# Editing an antibody Fv against a DUF2093 domain-containing protein

The target was a DUF2093 domain-containing protein, with this sequence: MNRFEGSGNREAKIRYLDGDFQIVLPGSHVTCATSGKLIPLDELRYWSVARQEPYADAEASFEGDKRAGILPNQRR

The starting antibody Fv, numbered sequentially along each of its heavy and light chains, was: VH: EVQLQQSGTVLARPGASVKMSCEASGYDFTYSDMHWVKQRPGQGLEWIGAIYPYDGDTSYIQKFKGKAKLTAVTSTTSVYMELSSLTNEDSAVYYCTLEIGHMGLQYWGQGTLVTVSA VL: EIVLTQSPVTLSVTPGDSVSLSCRASRDVELDLHWFQQTSHESPRLLIKYASILQSGIPSRFSGSGSGTDFTLSINSVETEDFGMYFCQQDFSLPITFGGGTKLEIK

Co-folded model of the target and the binder:
Amino acid sequence: MNRFEGSGNREAKIRYLDGDFQIVLPGSHVTCATSGKLIPLDELRYWSVARQEPYADAEASFEGDKRAGILPNQRR
Amino acid sequence: EVQLQQSGTVLARPGASVKMSCEASGYDFTYSDMHWVKQRPGQGLEWIGAIYPYDGDTSYIQKFKGKAKLTAVTSTTSVYMELSSLTNEDSAVYYCTLEIGHMGLQYWGQGTLVTVSA
Amino acid sequence: EIVLTQSPVTLSVTPGDSVSLSCRASRDVELDLHWFQQTSHESPRLLIKYASILQSGIPSRFSGSGSGTDFTLSINSVETEDFGMYFCQQDFSLPITFGGGTKLEIK
Repeated sequence: MNRFEGSGNREAKIRYLDGDFQIVLPGSHVTCATSGKLIPLDELRYWSVARQEPYADAEASFEGDKRAGILPNQRR
Repeated sequence: EVQLQQSGTVLARPGASVKMSCEASGYDFTYSDMHWVKQRPGQGLEWIGAIYPYDGDTSYIQKFKGKAKLTAVTSTTSVYMELSSLTNEDSAVYYCTLEIGHMGLQYWGQGTLVTVSA
Repeated sequence: EIVLTQSPVTLSVTPGDSVSLSCRASRDVELDLHWFQQTSHESPRLLIKYASILQSGIPSRFSGSGSGTDFTLSINSVETEDFGMYFCQQDFSLPITFGGGTKLEIK
């Protein structure tokens, strides 16, 4: 039993790993957890394994870590 | 910000049909499933089904096949649920709810109360 | 379909108590088990996704654990705002199903 598998424009379900990801349900894109931007799978480069969240770019990934409270504040 | 605004309370007679709406905003409506959930007073939550607005593809739990019909209108970013052949068992609050990016059903409409009485 | 069984049905506690709520799945759902809170006359609120990931904006006194068929929601030092209904939900396979709920009430 599947959740709308087979659509070329459907959001993929991904299991995020260190250095790689596994496609659990096929799809064309994922949604950035901090910006809401759609990320084509072939452009997906940033994610958190601990949070199972993808990010559109390095800035979005930094924001994800900041919201989780894991980035040190070096000044101010 | 993501918002789901549902249509107002419905009073209906047994045997009638009702069509309720969920108007969505603040995200890419076309590429996210919209789900519907039933809750009778003092009862738990019951998933009815979902619709994918891109192609109108639907999935329903067995007991709601033929009972509920989901449609989506992209131009108004709205999903509709029609319930047919109403009985007292259909008296409940109905929620639309949204999962963006497989990150859980985070967003919920305020609910539509349906009351079926003779 | 996958049946989710929650226990206890009702849990009566005093504010400040720590509690655990159980959800058991009739089949292996891996980590695709989520927890919701519903207080009086409001829409459900997502607390925990994927068994253990705290949703943004949820107080850290809430935590989740488990995998497969046995899952636990824990509340460390219950506050007065926490009283209400708690539901588990799986989306490992369609149809999506919810547990019957646990009512957390003041003793």

Every structure and outcome here came from computational prediction rather than measurement.

## 1. Heavy Y31D + heavy Y52I

Predicted binding for heavy Y31D + heavy Y52I was lower than for the starting design, which remained the running best. Heavy Y31, in CDR-H1, had rested against target N9. Heavy Y52, in CDR-H2, had hydrogen-bonded to the N9 backbone and leaned on target R10. The candidate could not be placed reliably. Losing both rings may have left this target loop unsupported, but we could not separate the edits.

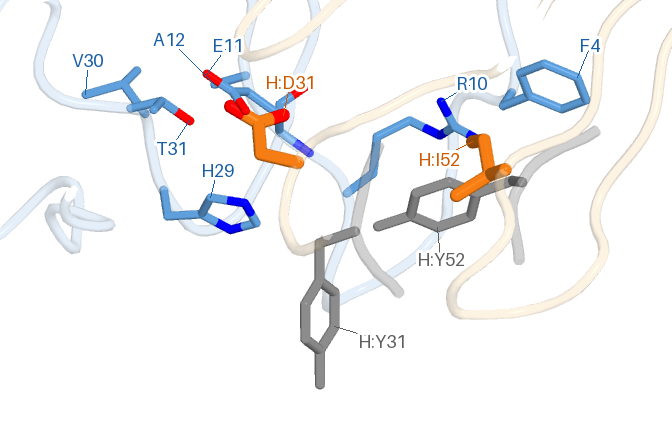
Heavy Y31D + heavy Y52I, laid onto the earlier design's pose near target F4, R10 and E11, with old side chains gray, new ones orange and target residues blue. Here and below, any dashes link polar atoms that lie close in one sampled model; the text counts only contacts that most of the models share.

## 2. Heavy S59R

The predicted effect of heavy S59R on binding was neutral, and the edit was left behind. At this CDR-H2 position, arginine lay against target F4 just as serine had, and its charge found no partner. Elsewhere, heavy D57 gained a salt bridge to target R10, while heavy H102 lost its hydrogen bond to the target A12 backbone.

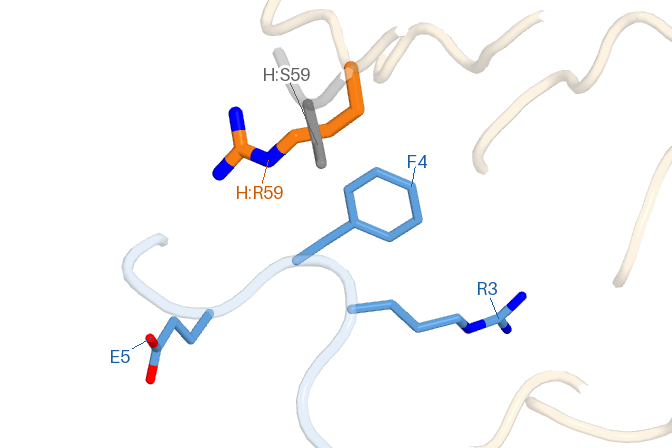
Heavy S59R beside target R3, F4 and E5.

## 3. Heavy D33E + heavy Y52L

Heavy D33E + heavy Y52L did essentially nothing to predicted binding, so the running best stood. In CDR-H1, the longer acid at heavy 33 stayed against target F4 but switched its salt bridge from target R10 to R3. Leucine at heavy 52 touched F4 and R10 but could not keep tyrosine's hydrogen bond to the target N9 backbone.

Around them, heavy D55 paired with R10, heavy D57 bonded to the backbone of target E5 and G6, and heavy H102 released target A12. Gains and losses may simply have cancelled.

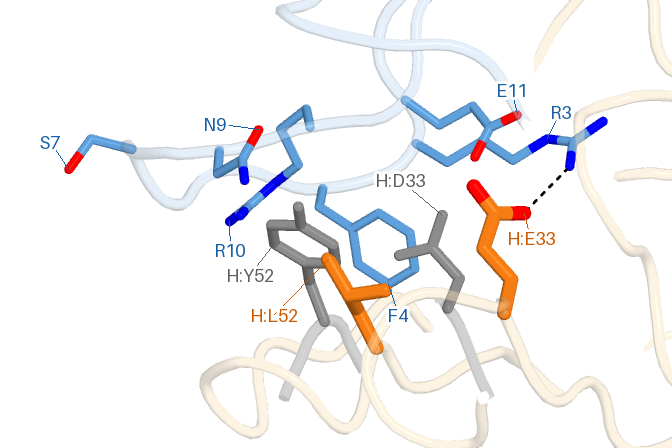
Heavy D33E + heavy Y52L among target R3, F4, N9 and R10.

## 4. Light I53W

Light I53W was predicted to diminish affinity and was dropped. The isoleucine, in CDR-L2, had fitted against target R51 and Q52. With tryptophan there, the model found no dependable arrangement of the complex. Perhaps the rigid double ring was too large for that spot.

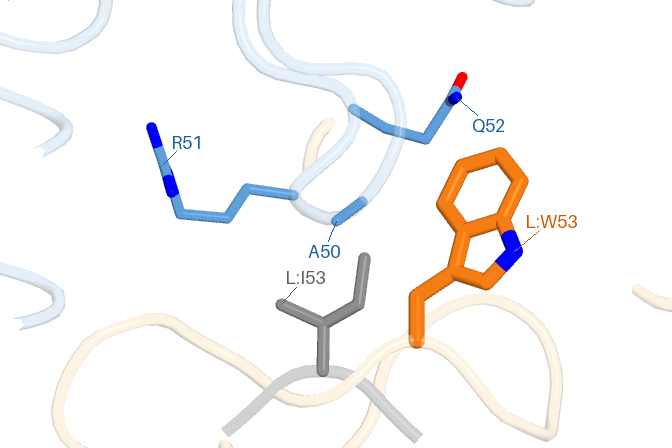
Light I53W next to target A50, R51 and Q52.

## 5. Heavy D33E + heavy H102W

With heavy D33E + heavy H102W applied, modelled binding was enhanced, and this candidate became the running best. Heavy H102, in CDR-H3, had touched target K13 and hydrogen-bonded to the backbone of target E11 and A12. Tryptophan kept the E11 bond and spread across target R3, E11, K13 and L25. Such a broad ring can cover both a leucine and the hydrocarbon stems of charged side chains.

Heavy E33 again traded target R10 for R3, while heavy D55 and D57 took up R10. The larger ring was an appealing explanation, but this candidate did not isolate it.

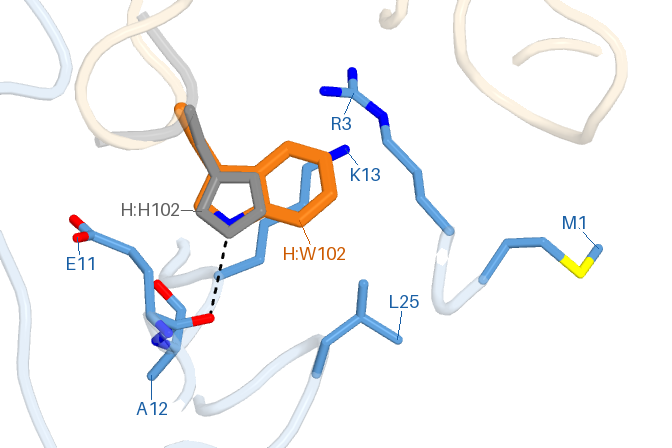
Heavy H102W amid target R3, E11, A12, K13 and L25.

## 6. Heavy D28V

Predicted binding for heavy D28V was level with the running best, so the aspartate stayed. It had only grazed target L38 from CDR-H1. Valine made a proper nonpolar contact there, and heavy W102 also reached target N2. Notice that added contact brought no clear benefit.

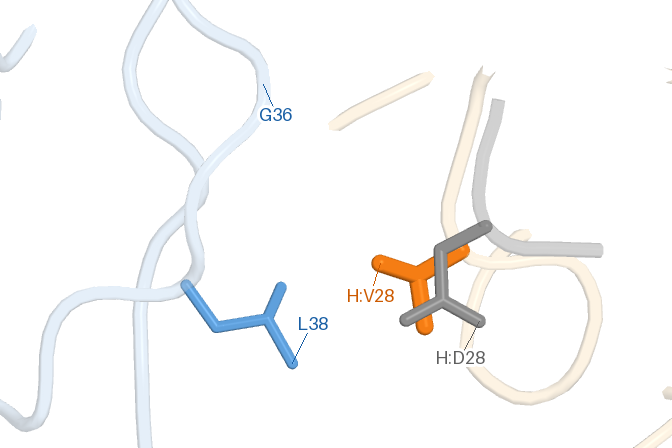
Heavy D28V near target G36 and L38.

## 7. Heavy W102S

The predicted effect of heavy W102S on binding was severely detrimental, and tryptophan was kept. The candidate had no trustworthy bound structure. Serine was presumably too small to cover the surface formed by target R3, E11, K13 and L25. Together with the earlier histidine, this suggested that the position favored a ring.

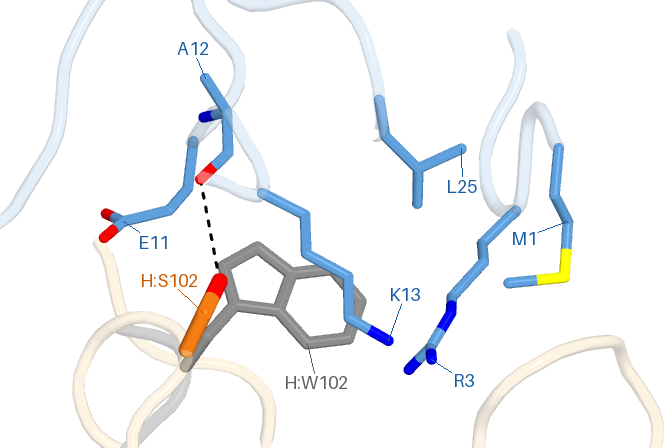
Heavy W102S with target R3, E11, K13 and L25.

## 8. Heavy E33D + heavy D57K

Heavy E33D + heavy D57K improved predicted binding, and both edits went into the new running best. Back at heavy 33, aspartate now bridged target R3 and R10 together while still touching F4. In CDR-H2, lysine at heavy 57 kept the hydrogen bond to the target E5 backbone but gave up aspartate's contacts with F4 and R10.

Heavy D55 also let go of R10, and heavy Y52 gained contact with target S7 and a hydrogen bond to the G8 backbone. Leaving R10 to heavy D33 may have let the target loop settle better, though neither edit could take the credit alone.

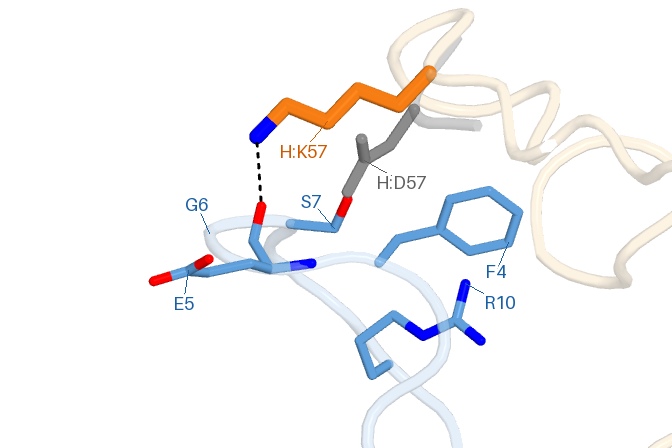
Heavy D57K alongside target F4, E5, G6, S7 and R10.

## 9. Heavy Y52H + light S93K

Heavy Y52H + light S93K was predicted to diminish affinity sharply and was discarded. By now heavy Y52 lay against target F4, S7 and R10 and hydrogen-bonded to the backbone of G8 and N9. The shorter histidine held only R10, through packing and a hydrogen bond. Light 93, in CDR-L3, had no stable contact with either side chain.

Farther away, light Y50 lost target K13, and light S56 lost its bond to the target R67 backbone. The missing tyrosine contacts were a plausible cause, but an added lysine facing so basic a site could also have mattered.

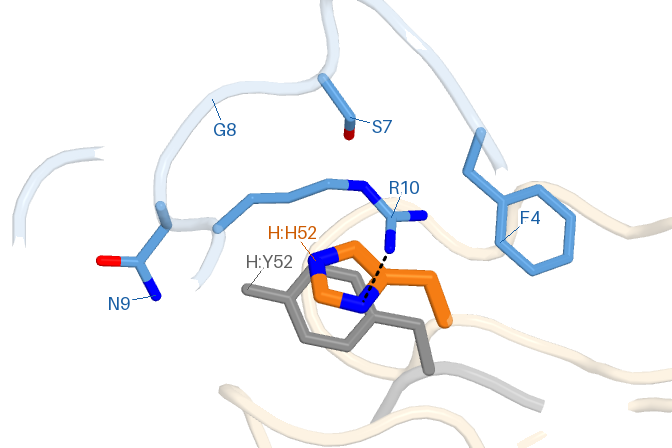
Heavy Y52H by target F4, S7, G8, N9 and R10.

## 10. Heavy T58P + light L94F

With heavy T58P + light L94F applied, expected binding was reduced, and neither edit was kept. Heavy T58, in CDR-H2, had brushed target F4, whereas proline made no lasting contact. In CDR-L3, phenylalanine lay against target R3 as leucine had. Heavy Y52 lost target F4 and S7, and heavy D55 lost its hydrogen bond to S7. Proline may have distorted CDR-H2, although the larger ring could have contributed.

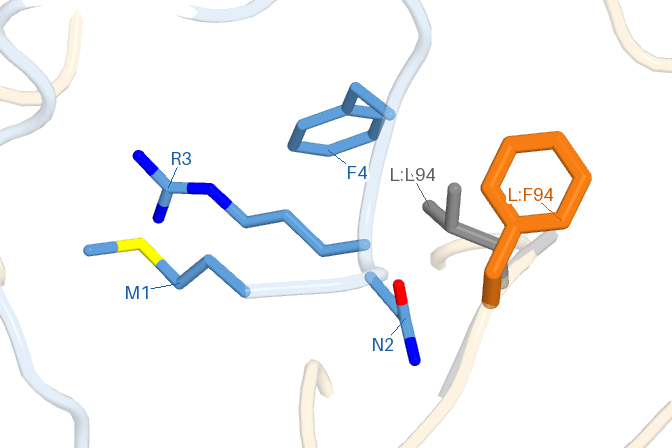
Light L94F near target M1, N2, R3 and F4.

## 11. Light D32V

Predicted binding for light D32V was far lower than for the running best, which stayed in place. This CDR-L1 aspartate had formed a salt bridge with target K13, and valine scarcely reached the lysine. Heavy H35 gained contact with target R3, while light S56 lost target R67. Here we had a single edit, and it pointed to K13 needing an acidic partner.

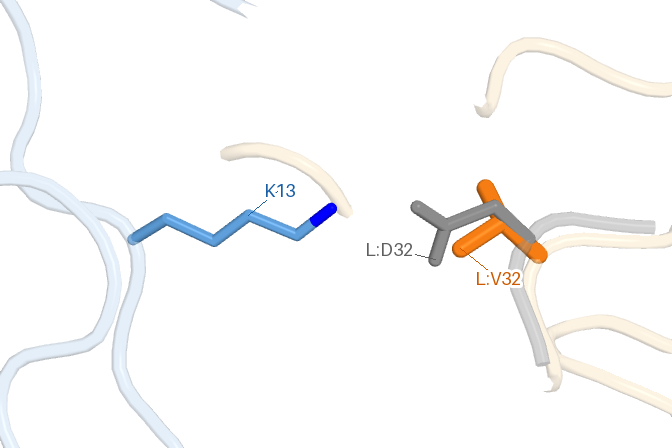
Light D32V opposite target K13.

## 12. Heavy I51V + heavy G101K

The computed effect of heavy I51V + heavy G101K on binding was strongly detrimental, so both were dropped. Heavy I51, in CDR-H2, had only skimmed target F4, and heavy G101, in CDR-H3, had only skimmed target E11 and T31. The candidate's position on the target was uncertain. Replacing glycine with a long, charged side chain was the more drastic change, but the pair could not establish the cause.

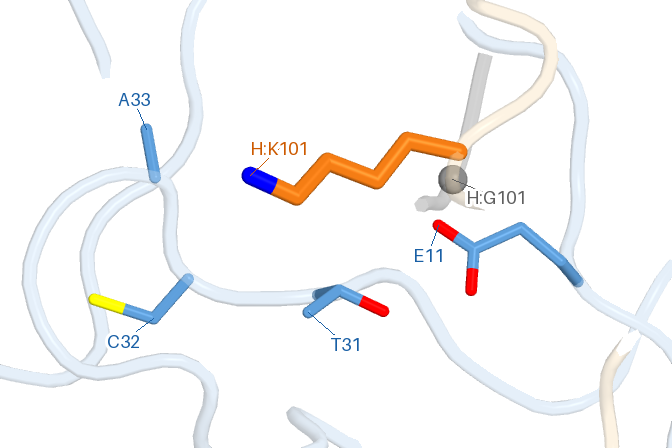
Heavy G101K near target E11, T31, C32 and A33.

## 13. Heavy Y52H + light D91N

Heavy Y52H + light D91N reduced predicted binding and was not carried forward. Histidine again held only target R10, and light Y50 and S56 again lost their contacts. In CDR-L3, neutralizing light D91 exchanged a salt bridge with target R3 for a backbone hydrogen bond. Heavy W102 gained a bond to the target A12 backbone. Both candidates containing heavy Y52H had now fallen behind, which cast suspicion on it, though the lost charge could also have mattered.

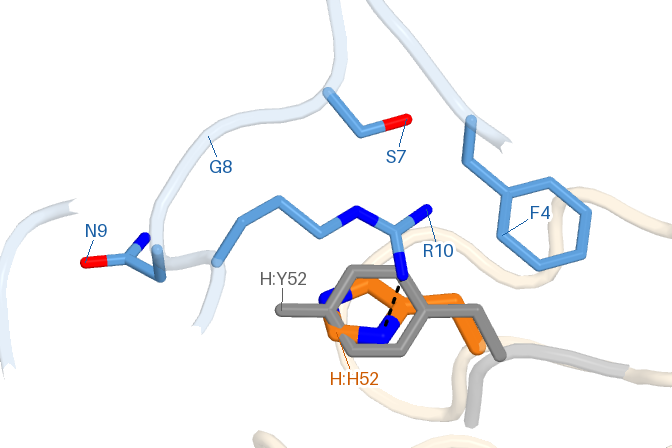
Heavy Y52H with target F4, S7, G8, N9 and R10.

## 14. Light K49H

Light K49H was expected to diminish affinity, and lysine was retained. This framework residue had formed a salt bridge with target E53. Histidine, shorter and mostly uncharged, made no persistent contact, and neighboring light Y50 lost target K13. Reach and positive charge probably both counted here.

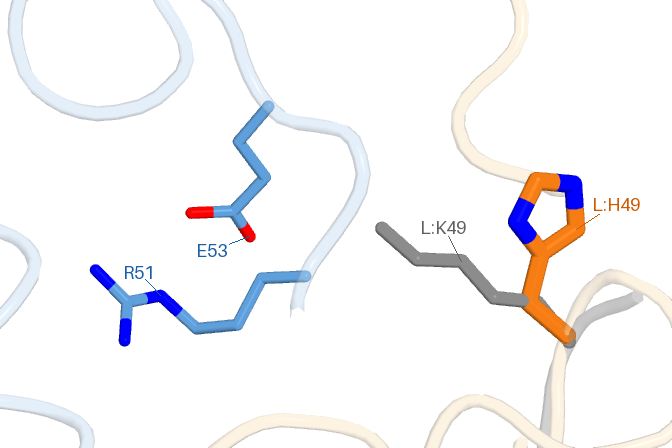
Light K49H facing target R51 and E53.

## 15. Heavy M103Q

With heavy M103Q applied, predicted binding was enhanced, making this candidate the running best. The CDR-H3 methionine had rested on target A33. Glutamine instead hydrogen-bonded to the backbone of target Q52, and light K49 gained a bond to the backbone of target R51. An amide of similar length seemed to suit this site because it could engage backbone groups that methionine had left alone.

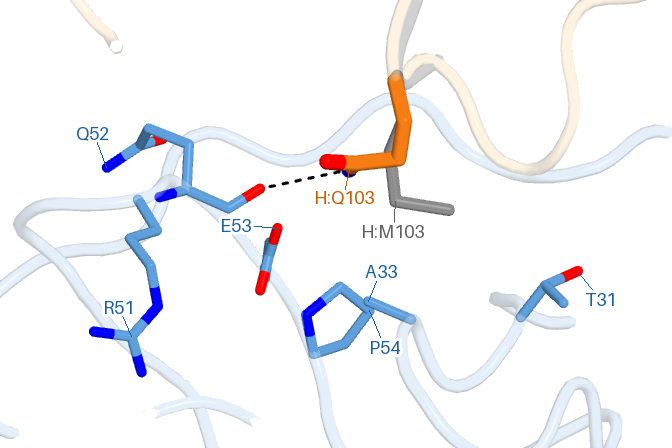
Heavy M103Q among target T31, A33, R51, Q52 and E53.

## 16. Heavy G101I

Predicted binding for heavy G101I was much lower than for the running best, so glycine stayed. Although glycine had made only glancing contact with target E11 and T31, the isoleucine candidate yielded no reliable complex. Both a charged and a nonpolar replacement had now appeared in steep declines. CDR-H3 may have needed glycine's small size or its backbone freedom.

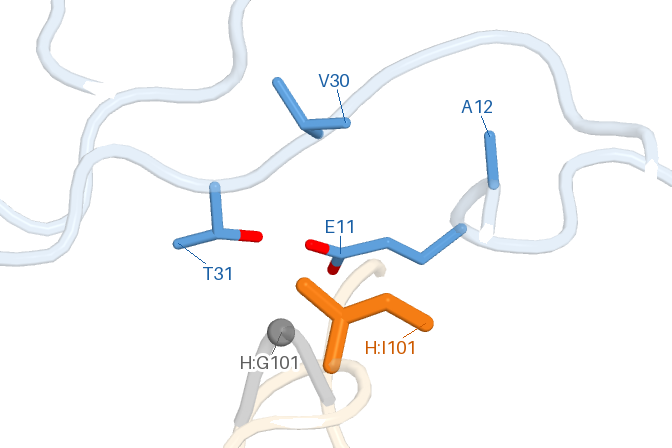
Heavy G101I, laid onto the earlier design's pose near target E11, A12, V30 and T31.

## 17. Heavy Y54F

The modelled effect of heavy Y54F on binding was neutral, and the running best was unchanged. In CDR-H2, phenylalanine still lay against target G8 and N9 but lacked tyrosine's hydrogen bond to N9. The hydroxyl therefore appeared dispensable.

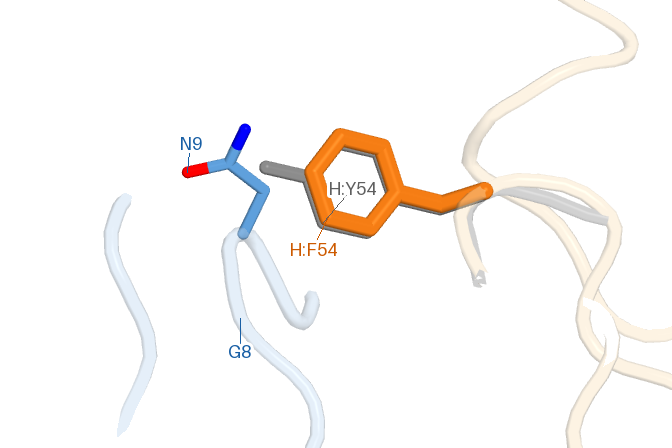
Heavy Y54F against target G8 and N9.

## The overall best design

The best design was candidate 15, which differed from the start by heavy D57K + heavy H102W + heavy M103Q. Its predicted binding was far better than the starting design's, with moderate confidence in the modelled interface.

Its sequence was: VH: EVQLQQSGTVLARPGASVKMSCEASGYDFTYSDMHWVKQRPGQGLEWIGAIYPYDGKTSYIQKFKGKAKLTAVTSTTSVYMELSSLTNEDSAVYYCTLEIGWQGLQYWGQGTLVTVSA VL: EIVLTQSPVTLSVTPGDSVSLSCRASRDVELDLHWFQQTSHESPRLLIKYASILQSGIPSRFSGSGSGTDFTLSINSVETEDFGMYFCQQDFSLPITFGGGTKLEIK

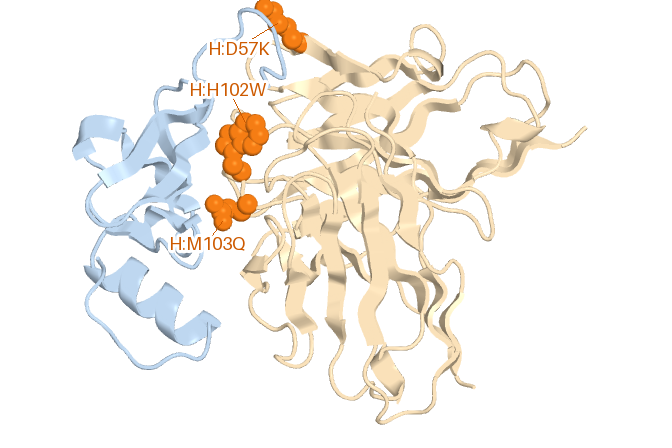
The whole final complex, with the target pale blue, the binder pale orange and the side chains that differ from the start as orange spheres.

## What this target wanted from a binder

The predictions favored acids facing the target's basic residues. Heavy D33 served R3 and R10, heavy E99 and light D91 also met R3, and light D32 held K13. The clearest evidence was for light D32. Opposite target E53, they favored a long, positive side chain, light K49.

They also favored a broad ring at heavy 102, covering target R3, K13 and L25, and an amide at heavy 103 for the target Q52 backbone. Along the target loop from F4 to R10, the best design used heavy Y52, supported by heavy Y31, Y54, D55 and K57. Leucine at heavy 52 was tolerated in one pairing, and heavy 54 did not need its hydroxyl.

The predictions argued against shrinking heavy 102, adding bulk at heavy 101 or light 53, and removing the charge at light 32 or 49. Histidine or isoleucine at heavy 52 and proline at heavy 58 were suspect, though seen only alongside other edits. Larger or more nonpolar side chains at heavy 59 and 28, respectively, brought no predicted gain.